One glutamate gives this site its only negative charge, and most of what surrounds it is small and greasy. The target is a thioesterase from Hydrogenophaga taeniospiralis, one of a family of enzymes that cleave thioester bonds. The binder is a nanobody, and both chains are numbered sequentially as shown. All structures and binding effects here are computed; none has been measured.

Target sequence: MELPFVNHVGVRVEQQGGGRSRCTLLVEAHHFNSAGIVHGGALFTLADTAMGAALYPTLAPGEGCATIEIKIGYFKPVVAGALVCTGEIVNRSRTVASLEACIHAGEVLVAKASGTFAVFQRKSEPAT

Starting binder, the first reference: QVQLVESGGGSVQAGGSLRLSCAASGRTLSRNVMAWFRQAPGKERENVAVIIPLVDRTYYAESVKGRFTISRDNAKNTVYLQMNSLKPEDTAVYYCAATDGPAVVPFEPDEFDYWGQGTQVTVSS

The predicted pose of the binder on its target:
């Protein structure tokens, strides 16, 4: 799957299926903010990607999804290494999915997100 | 495998200077987070300084800011700690450490994979 922005940031989807995902981000120099720690936007991208990766394989043919809201809490500054983010569907109705994502640096939980996604039918071709 | 060997420790009067070296072997550690820790008698091992690869970033314990400087010579696979304006409170065994894993603030000993045997620094009044 082509994910231009995600690829540009450097987030990789490692696994997805069963309403779960695992994504990684290897910290590089361009991820840093002016205070010398990993930018919250890079962590946000990792979490958003993980939630989308958990949800996308569960969509039926003709379904789409879109982010309604994501809230992320940043717990510890990250300065180096590989980050692992796990995404999980917490609840799914026909039109709304609730997801969570946890970002770890090794054993350390460094950020956690929750998100709400719309699930909708794409417009069908005209009936004839 | 990876071995870290500290040198440059010794005794010095307060106000003096010492330069510690940490020579790494086994492989190149130029892309690793490297750190200095210290342990005074009866105290927990504490972070003194950290140097981050790929960016020009260093971190220092508040107690040593402005007095200590961590640096790296990648050609020699060596990390240094320049210690100036030394105080009796700086008396400790100093350890070099490195990690292959991620690094988060604050830097804790259990986040580091490789350790040297330590070098004694003694600062007398």
């Amino acid at each position: 799957m082509e994910l231009p922005f995600v690829n540009h940031v450097g987030v990789r989807v490692e696994q997805q299926g069963g309403g779960r995902s695992r994504c990684t981000l290897l910290v590089e120099a361009h991820h840093f903010n002016s205070a010398g720690i990993v930018h919250g936007g890079a962590l946000f991208t990792l979490a958003d990607t993980a939630m989308g990766a958990a949800l996308y394989p569960t969509l039926a043919p003709g379904e789409g999804c879109a982010t309604i809201e994501i809230k992320i809490g940043y717990f510890k500054p990250v300065v180096a290494g590989a980050l692992v983010c796990t995404g999980e569907i917490v609840n799914r109705s026909r039109t709304v999915a609730s997801l969570e994502a946890c970002i770890h640096a090794g054993e350390v939980l460094v950020a956690k997100a929750s998100g709400t996604f719309a699930v909708f039918q794409r417009k069908s071709e005209p009936a004839t | 495998q990876v071995q870290l060997v500290e040198s440059g420790g010794g005794s010095v009067q307060a106000g003096g200077s010492l330069r510690l070296s940490c020579a790494a072997s086994g492989r190149t550690l130029s892309r690793n987070v490297m750190a200095w820790f210290r342990q005074a008698p009866g105290k927990e091992r504490e972070n003194v300084a950290v140097i981050i690869p790929l960016v020009d970033r260093t971190y220092y314990a508040e107690s040593v800011k402005g007095r200590f400087t961590i640096s790296r010579d990648n050609a020699k696979n060596t990390v240094y700690l320049q210690m100036n304006s030394l105080k009796p409170e700086d008396t400790a065994v100093y350890y070099c450490a490195a990690t292959d894993g991620p690094a988060v603030v604050p830097f804790e000993p259990d986040e580091f994979d490789y350790w040297g045997q330590g070098t004694q620094v003694t600062v007398s009044s």

The glutamate is the target's Glu28, on a loop with Val27 and close to Ala29 and Phe32. Nearby lie Ser34, Ala35 and Gly36. A second stretch runs from Lys76 through Pro77, Val78, Val79 and Ala80 to Gly81, backed by strand residues Ala82, Ala105, Val108 and Val110. The binder's CDR2 covers much of the first region and reaches Val79, while its CDR3 lies along the second.

### Variant 1: L54V and G101L

Leu54, in CDR2, lightly contacts the target's Glu28 and Ala29. Gly101, in CDR3, grazes Gly81. One swap trims a greasy side chain; the other adds one where there was none.

Predicted consequence of L54V with G101L: strongly weakened binding. The reference stays as it is. The model gives no reliable placement for either new residue. Leucine may be too bulky for the tight spot beside Gly81, but the two swaps are not separated.

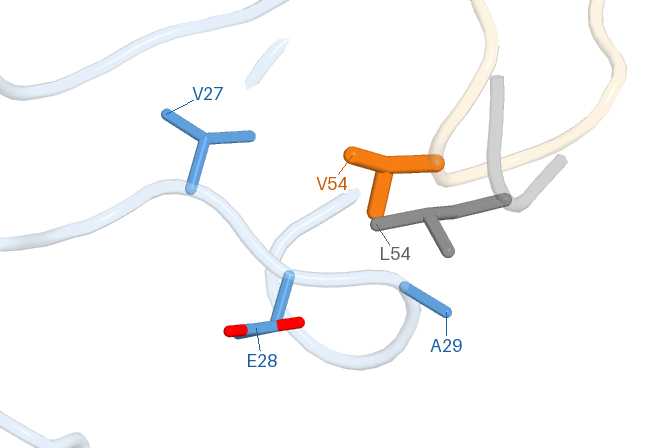
Close-up of L54V, with the old side chain in gray, the new one in orange and the target's Val27, Glu28 and Ala29 in blue. Throughout, dashed lines are the polar contacts of just the one model drawn; the text goes by what most predictions agree on, which may be fewer bonds.

### Variant 2: G101S and F107L

Gly101 comes up again, this time with a small polar replacement. Phe107, also in CDR3, rests its ring against the target's Val79, and leucine would keep the grease but lose the aromatic ring.

For the G101S and F107L variant, we'd expect binding to be far weaker than the reference's, so the reference is kept. The new contacts can't be read with confidence. Loss of the flat ring against Val79 is one possible reason, though G101S may share the blame.

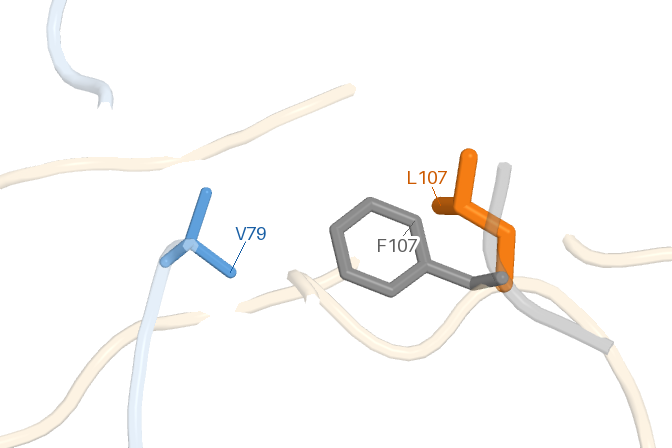
Close-up of F107L, laid onto the earlier design's pose, with the target's Val79.

### Variant 3: A103D

Ala103 sits mid-CDR3, where its backbone hydrogen-bonds with the backbone of the target's Val79 and Ala80. The swap leaves that backbone in place but adds a negative charge.

Under the A103D variant, interaction with the target is predicted to be strongly disfavoured, and the reference is unchanged. No dependable pose emerges. The likely reason is that a charged side chain is costly to bury among valine and alanine.

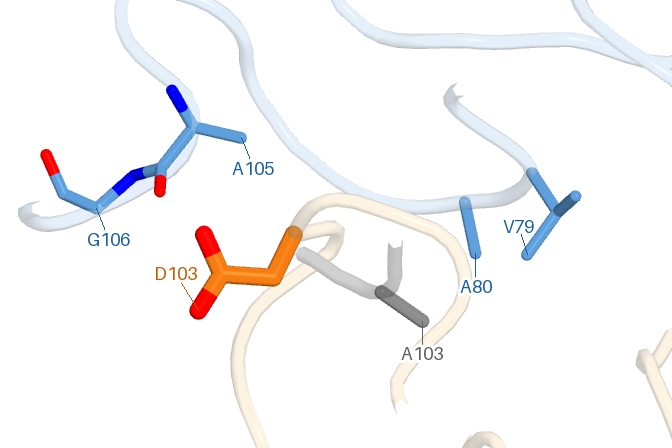
Close-up of A103D, laid onto the earlier design's pose, with the target's Val79, Ala80, Ala105 and Gly106.

### Variant 4: I52R and Y59A

Both positions are in CDR2. Ile52 presses against the target's Val79. Tyr59 also touches Val79, and its side chain hydrogen-bonds to the backbone of Gly36.

Predicted consequence of I52R with Y59A: strongly weakened binding. The reference carries on unaltered. Neither new residue is placed reliably. Arginine's charge suits the greasy surface of Val79 poorly, which may explain the result, but this pair can't show how much Y59A contributes.

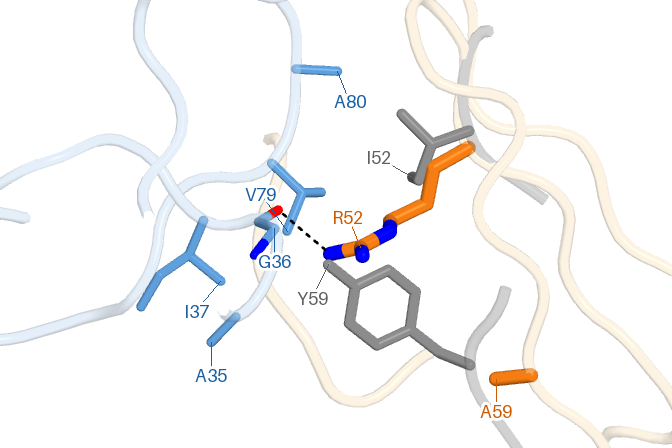
Close-up of I52R and Y59A, with the target's Ala35, Gly36, Ile37, Val79 and Ala80.

### Variant 5: Y59S and V104I

Tyr59 has the same contacts as before, with Gly36 and Val79. Val104, in CDR3, nestles against the target's Val78 and Val108, and isoleucine is slightly larger.

For the Y59S and V104I variant, we'd expect binding to be about on par with the reference's, so the reference is retained. Ser59 makes no lasting contact. Ile104 reaches Lys76, Ala105, Val108 and Val110, but the neighbouring Pro102 loses Gly81. The larger side chain may gain contacts of its own at its neighbour's expense.

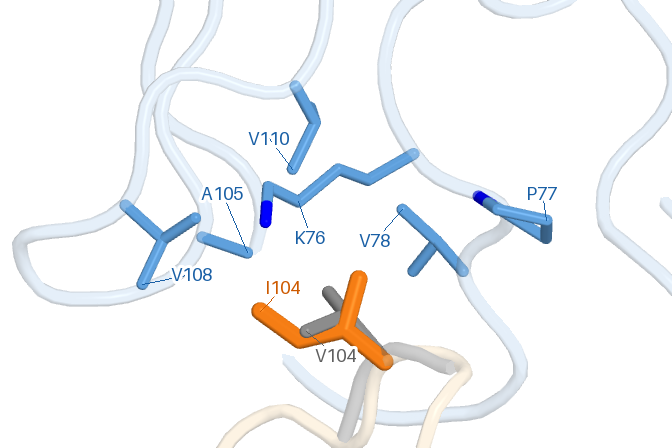
Close-up of V104I, with the target's Lys76, Pro77, Val78, Ala105, Val108 and Val110.

### Variant 6: Y59S

Here the serine swap stands alone, with Val104 left in place. It removes Tyr59's ring, its contact with Val79 and its hydrogen bond to Gly36.

Under the Y59S variant, interaction with the target is predicted to be favoured, by a clear margin, and this design becomes the new reference. Ser59 itself has no steady contact. Instead, the binder's Arg57 trades its contact with Gly36 for a hydrogen bond to the backbone of Ala35. Removing the bulky tyrosine may give Arg57 room to do this. Set beside the previous variant, the result also suggests that V104I carries a cost.

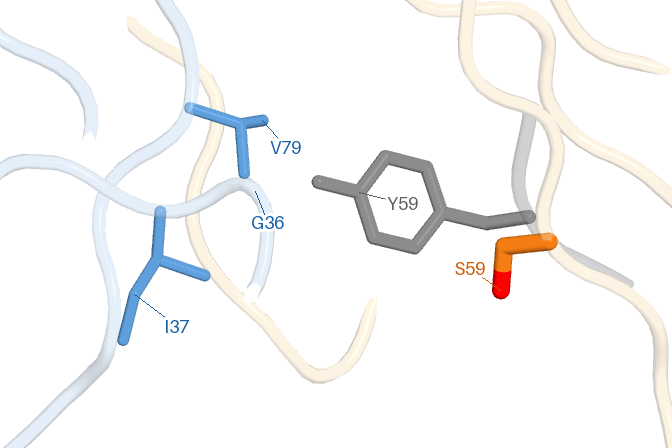
Close-up of Y59S, with the target's Gly36, Ile37 and Val79.

### Variant 7: R31G and A103D

In the new reference, Arg31 of CDR1 forms a salt bridge with the target's Glu28. Glycine would remove that side chain altogether. A103D returns alongside it, at the position whose backbone bonds with Val79 and Ala80.

Predicted consequence of R31G with A103D: strongly weakened binding. The reference holds. The pose is too uncertain to describe new contacts. A103D also does badly alone on the starting design, so the buried charge may account for much of this, and the cost of losing Arg31 stays unresolved.

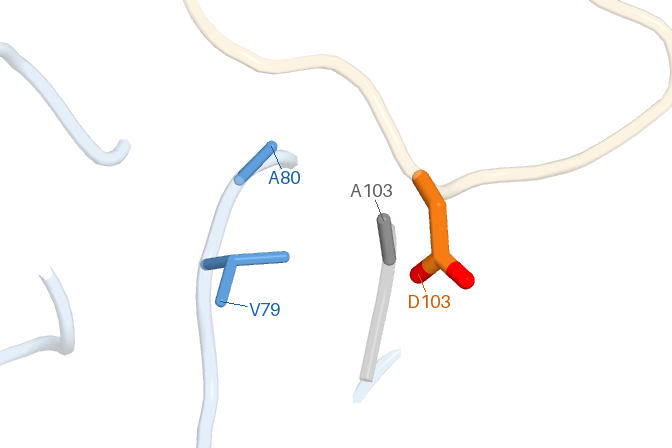
Close-up of A103D, with the target's Val79 and Ala80.

### Variant 8: L54S and V105L

In this reference, Leu54 fits against the target's Val27, Glu28 and Phe32. Val105, in CDR3, has a backbone hydrogen bond with Pro77 and side-chain contact with the same residue.

For the L54S and V105L variant, we'd expect binding to be far weaker than the reference's, which therefore stays. Leu105 keeps its hold on Pro77 and adds Val79, but Ser54 only grazes Ala80. Arg31 loses its salt bridge with Glu28, and Arg57 swaps its hydrogen bond to Ser34's backbone for contact with Gly36. Small, polar serine probably can't replace leucine's greasy contacts, though the swaps were made together.

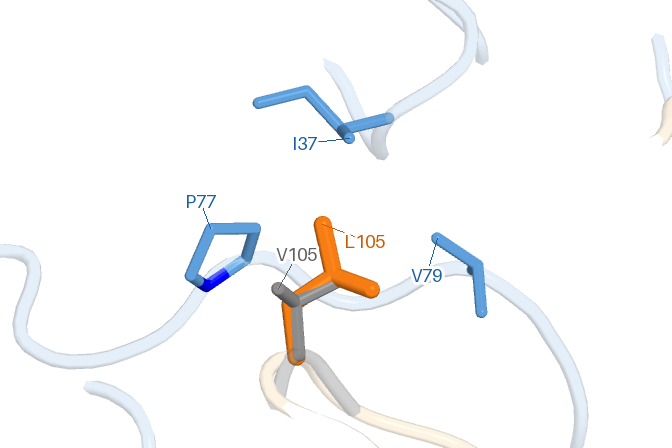
Close-up of V105L, with the target's Ile37, Pro77 and Val79.

### Variant 9: E108G

Glu108 is in CDR3 and has no steady contact with the target. Glycine removes its charge and its whole side chain.

Under the E108G variant, interaction with the target is predicted to be strongly disfavoured, so the reference remains. The contacts don't explain this, since there were none to lose. Glycine is unusually flexible and might loosen the loop, but that is only a guess.

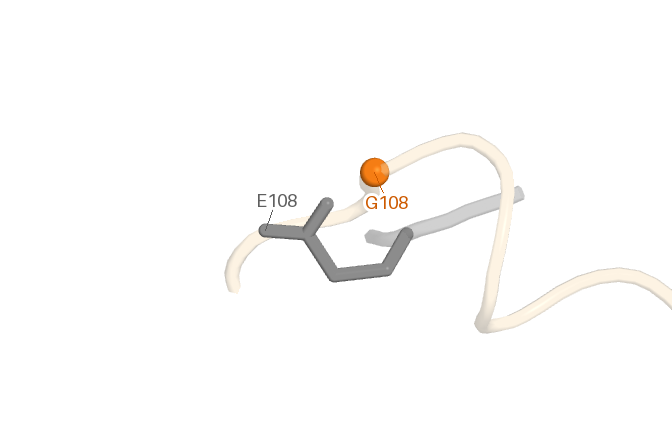
Close-up of E108G, where no target residue is close enough to be drawn.

### Variant 10: V104L

Val104 lies against the target's Val78 and Val108. Leucine is again greasy, but larger and differently branched.

Predicted consequence of V104L: strongly weakened binding. The reference is not replaced. Leu104 actually touches more of the target, adding Ala105 and Val110 to Val78 and Val108. Yet Pro102 again loses Gly81, as with V104I, so extra size here may disturb the fit next door.

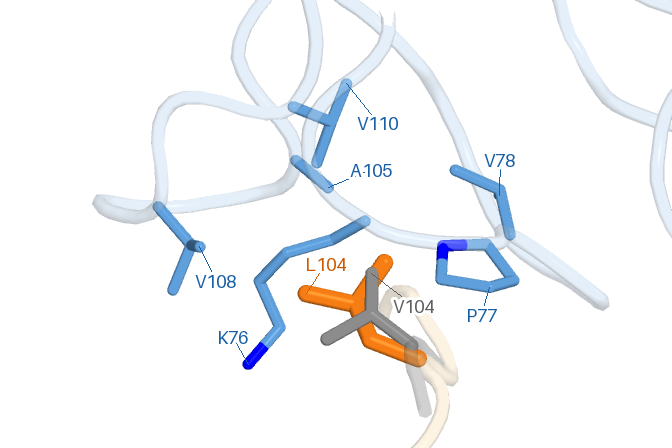
Close-up of V104L, with the target's Lys76, Pro77, Val78, Ala105, Val108 and Val110.

### Variant 11: R31V and G101A

Arg31 pairs with the target's Glu28, and valine is uncharged. Gly101 lies lightly against Gly81, and alanine adds just one methyl group.

For the R31V and G101A variant, we'd expect binding to be far weaker than the reference's, and the reference stands. Neither new residue is confidently placed. Valine can't form a salt bridge with Glu28, which is a plausible reason, but G101A could also contribute.

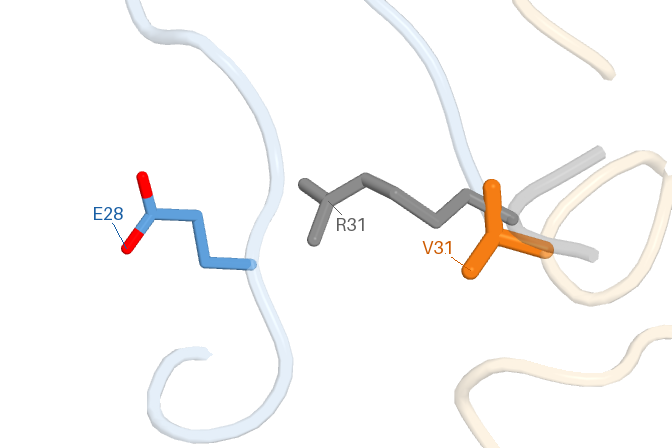
Close-up of R31V, with the target's Glu28.

### Variant 12: I52L

Ile52 contacts the target's Val79. Leucine has the same atoms in a different arrangement.

Under the I52L variant, interaction with the target is predicted to be strongly disfavoured, leaving the reference in place. The new pose is unreliable. As size and greasiness barely change, the shape of the side chain is the likeliest cause.

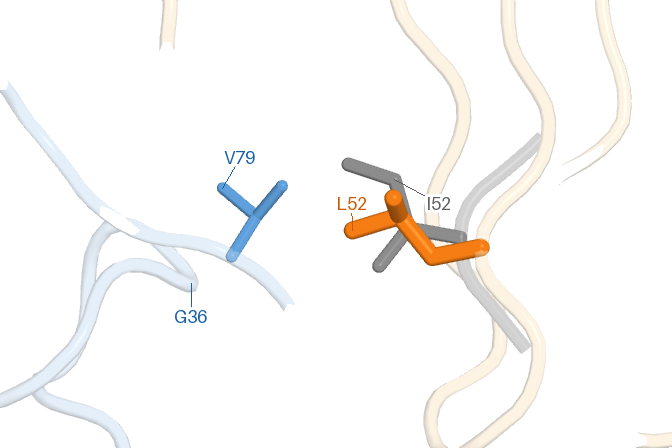
Close-up of I52L, with the target's Gly36 and Val79.

### Variant 13: V55Y

Val55, in CDR2, meets the target's Phe32. Tyrosine would bring a second ring, and much more bulk, to that spot.

Predicted consequence of V55Y: strongly weakened binding. The reference is kept. No trustworthy placement is found for Tyr55. It is probably too large for the space valine fills.

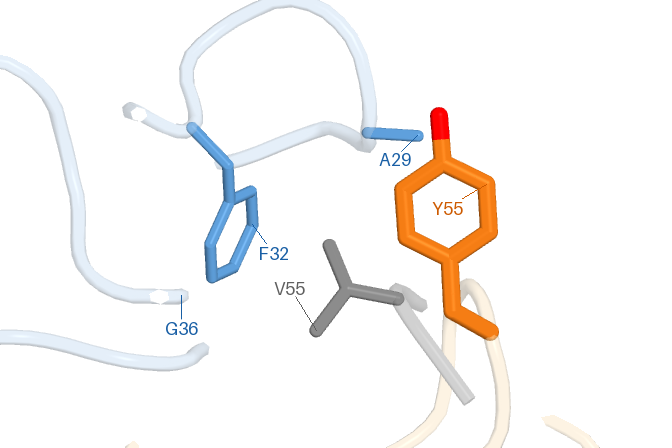
Close-up of V55Y, laid onto the earlier design's pose, with the target's Ala29, Phe32 and Gly36.

### Variant 14: A103V and E111L

Ala103 bonds through its backbone with the target's Val79 and Ala80, and valine adds a little grease. Glu111, late in CDR3, just reaches Val108, and leucine removes its charge.

For the A103V and E111L variant, we'd expect binding to be clearly stronger than the reference's, and it becomes the new reference. Val103 keeps both backbone bonds and adds side-chain contact with Val79 and Ala80. Val104 gains Lys76, Phe107 loses its firm contact with Val79, and Leu111 has no steady contact. Val103's added greasy contact is a likely reason, though E111L isn't tested apart.

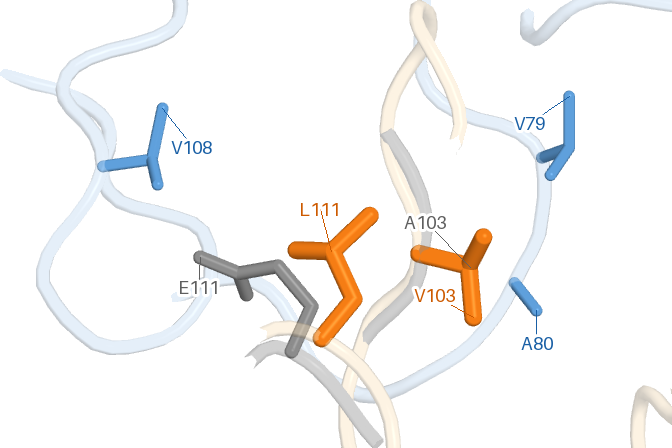
Close-up of A103V and E111L, with the target's Val79, Ala80 and Val108.

### Variant 15: R57K and F107W

Arg57's side chain hydrogen-bonds to the backbone of the target's Ser34. Phe107 now has only a light touch on Val79. Lysine keeps the positive charge, and tryptophan offers a larger ring.

Under the R57K and F107W variant, interaction with the target is predicted to be strongly disfavoured, so the reference is untouched. Trp107 does settle against Val79, but Lys57 only brushes Ser34. The lost hydrogen bond may matter more than the added ring contact, though the pair leaves this open.

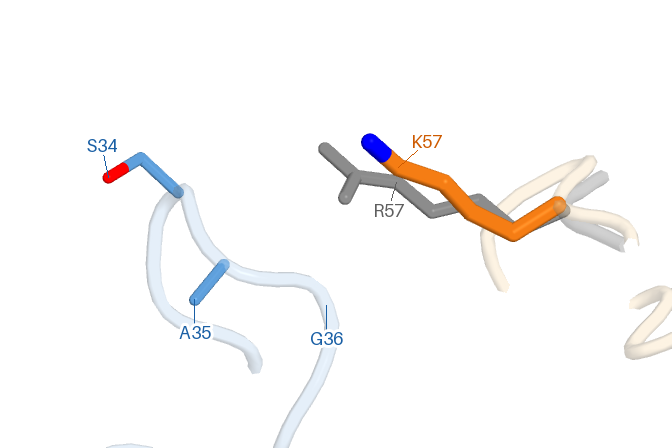
Close-up of R57K, with the target's Ser34, Ala35 and Gly36.

### Variant 16: R57N and G101D

Arg57 again starts from its hydrogen bond to Ser34's backbone, and asparagine is shorter and uncharged. Gly101 lies lightly on Gly81, and aspartate adds a charge.

Predicted consequence of R57N with G101D: strongly weakened binding. The reference stays. Asn57 only skims Gly36, Asp101 finds no steady contact, and Leu54 loses Val27. Asparagine is probably too short to replace arginine's bond, but G101D could be at fault too.

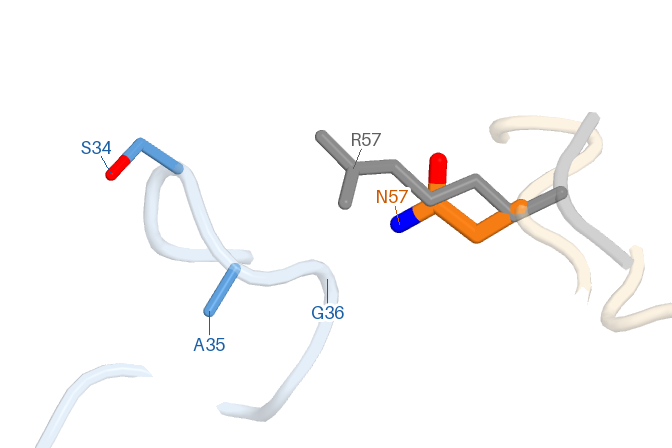
Close-up of R57N, with the target's Ser34, Ala35 and Gly36.

### The final design

The best design overall is the reference set by A103V and E111L, which also carries Y59S. It is predicted to bind far better than the starting binder, and its modelled interface earns moderate confidence.

Final binder: QVQLVESGGGSVQAGGSLRLSCAASGRTLSRNVMAWFRQAPGKERENVAVIIPLVDRTSYAESVKGRFTISRDNAKNTVYLQMNSLKPEDTAVYYCAATDGPVVVPFEPDLFDYWGQGTQVTVSS

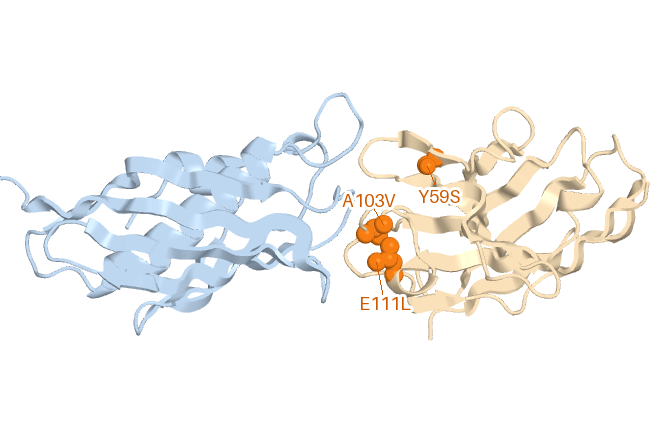
The whole final complex, with the target in pale blue, the binder in pale orange and the side chains that differ from the start as orange spheres.

### What this target wants from a binder

The predictions favor a greasy, closely fitted CDR3 along the target's Val78 to Gly81. Position 103 carries the centre: its backbone bonds with Val79 and Ala80, valine appears to suit it, and aspartate should be avoided. Position 104 favors valine, as leucine is predicted to cost a great deal and isoleucine seems to bring no benefit. Position 105 holds Pro77, and valine remains the safe choice, since leucine was tried only beside L54S.

In CDR2, the predictions favor isoleucine at 52, against Val79, and valine at 55, against Ala29 and Phe32. Even leucine at 52 or tyrosine at 55 is expected to be very costly. Leucine at 54 and arginine at 57 also look worth keeping, for greasy contact around Phe32 and a hydrogen bond to Ser34's backbone, but their replacements were always paired with other swaps. Position 59 favors small serine over tyrosine, even though serine touches nothing steadily.

Arg31 is the natural partner for Glu28, and a positive charge there makes chemical sense, though no variant isolates its value. Glycine at 101 is best left alone: every replacement accompanied a large predicted loss, but never on its own. Phe107 carries similar doubt. Finally, Glu108 is a reminder that a residue without target contacts can still matter, so the predictions favor leaving it in place.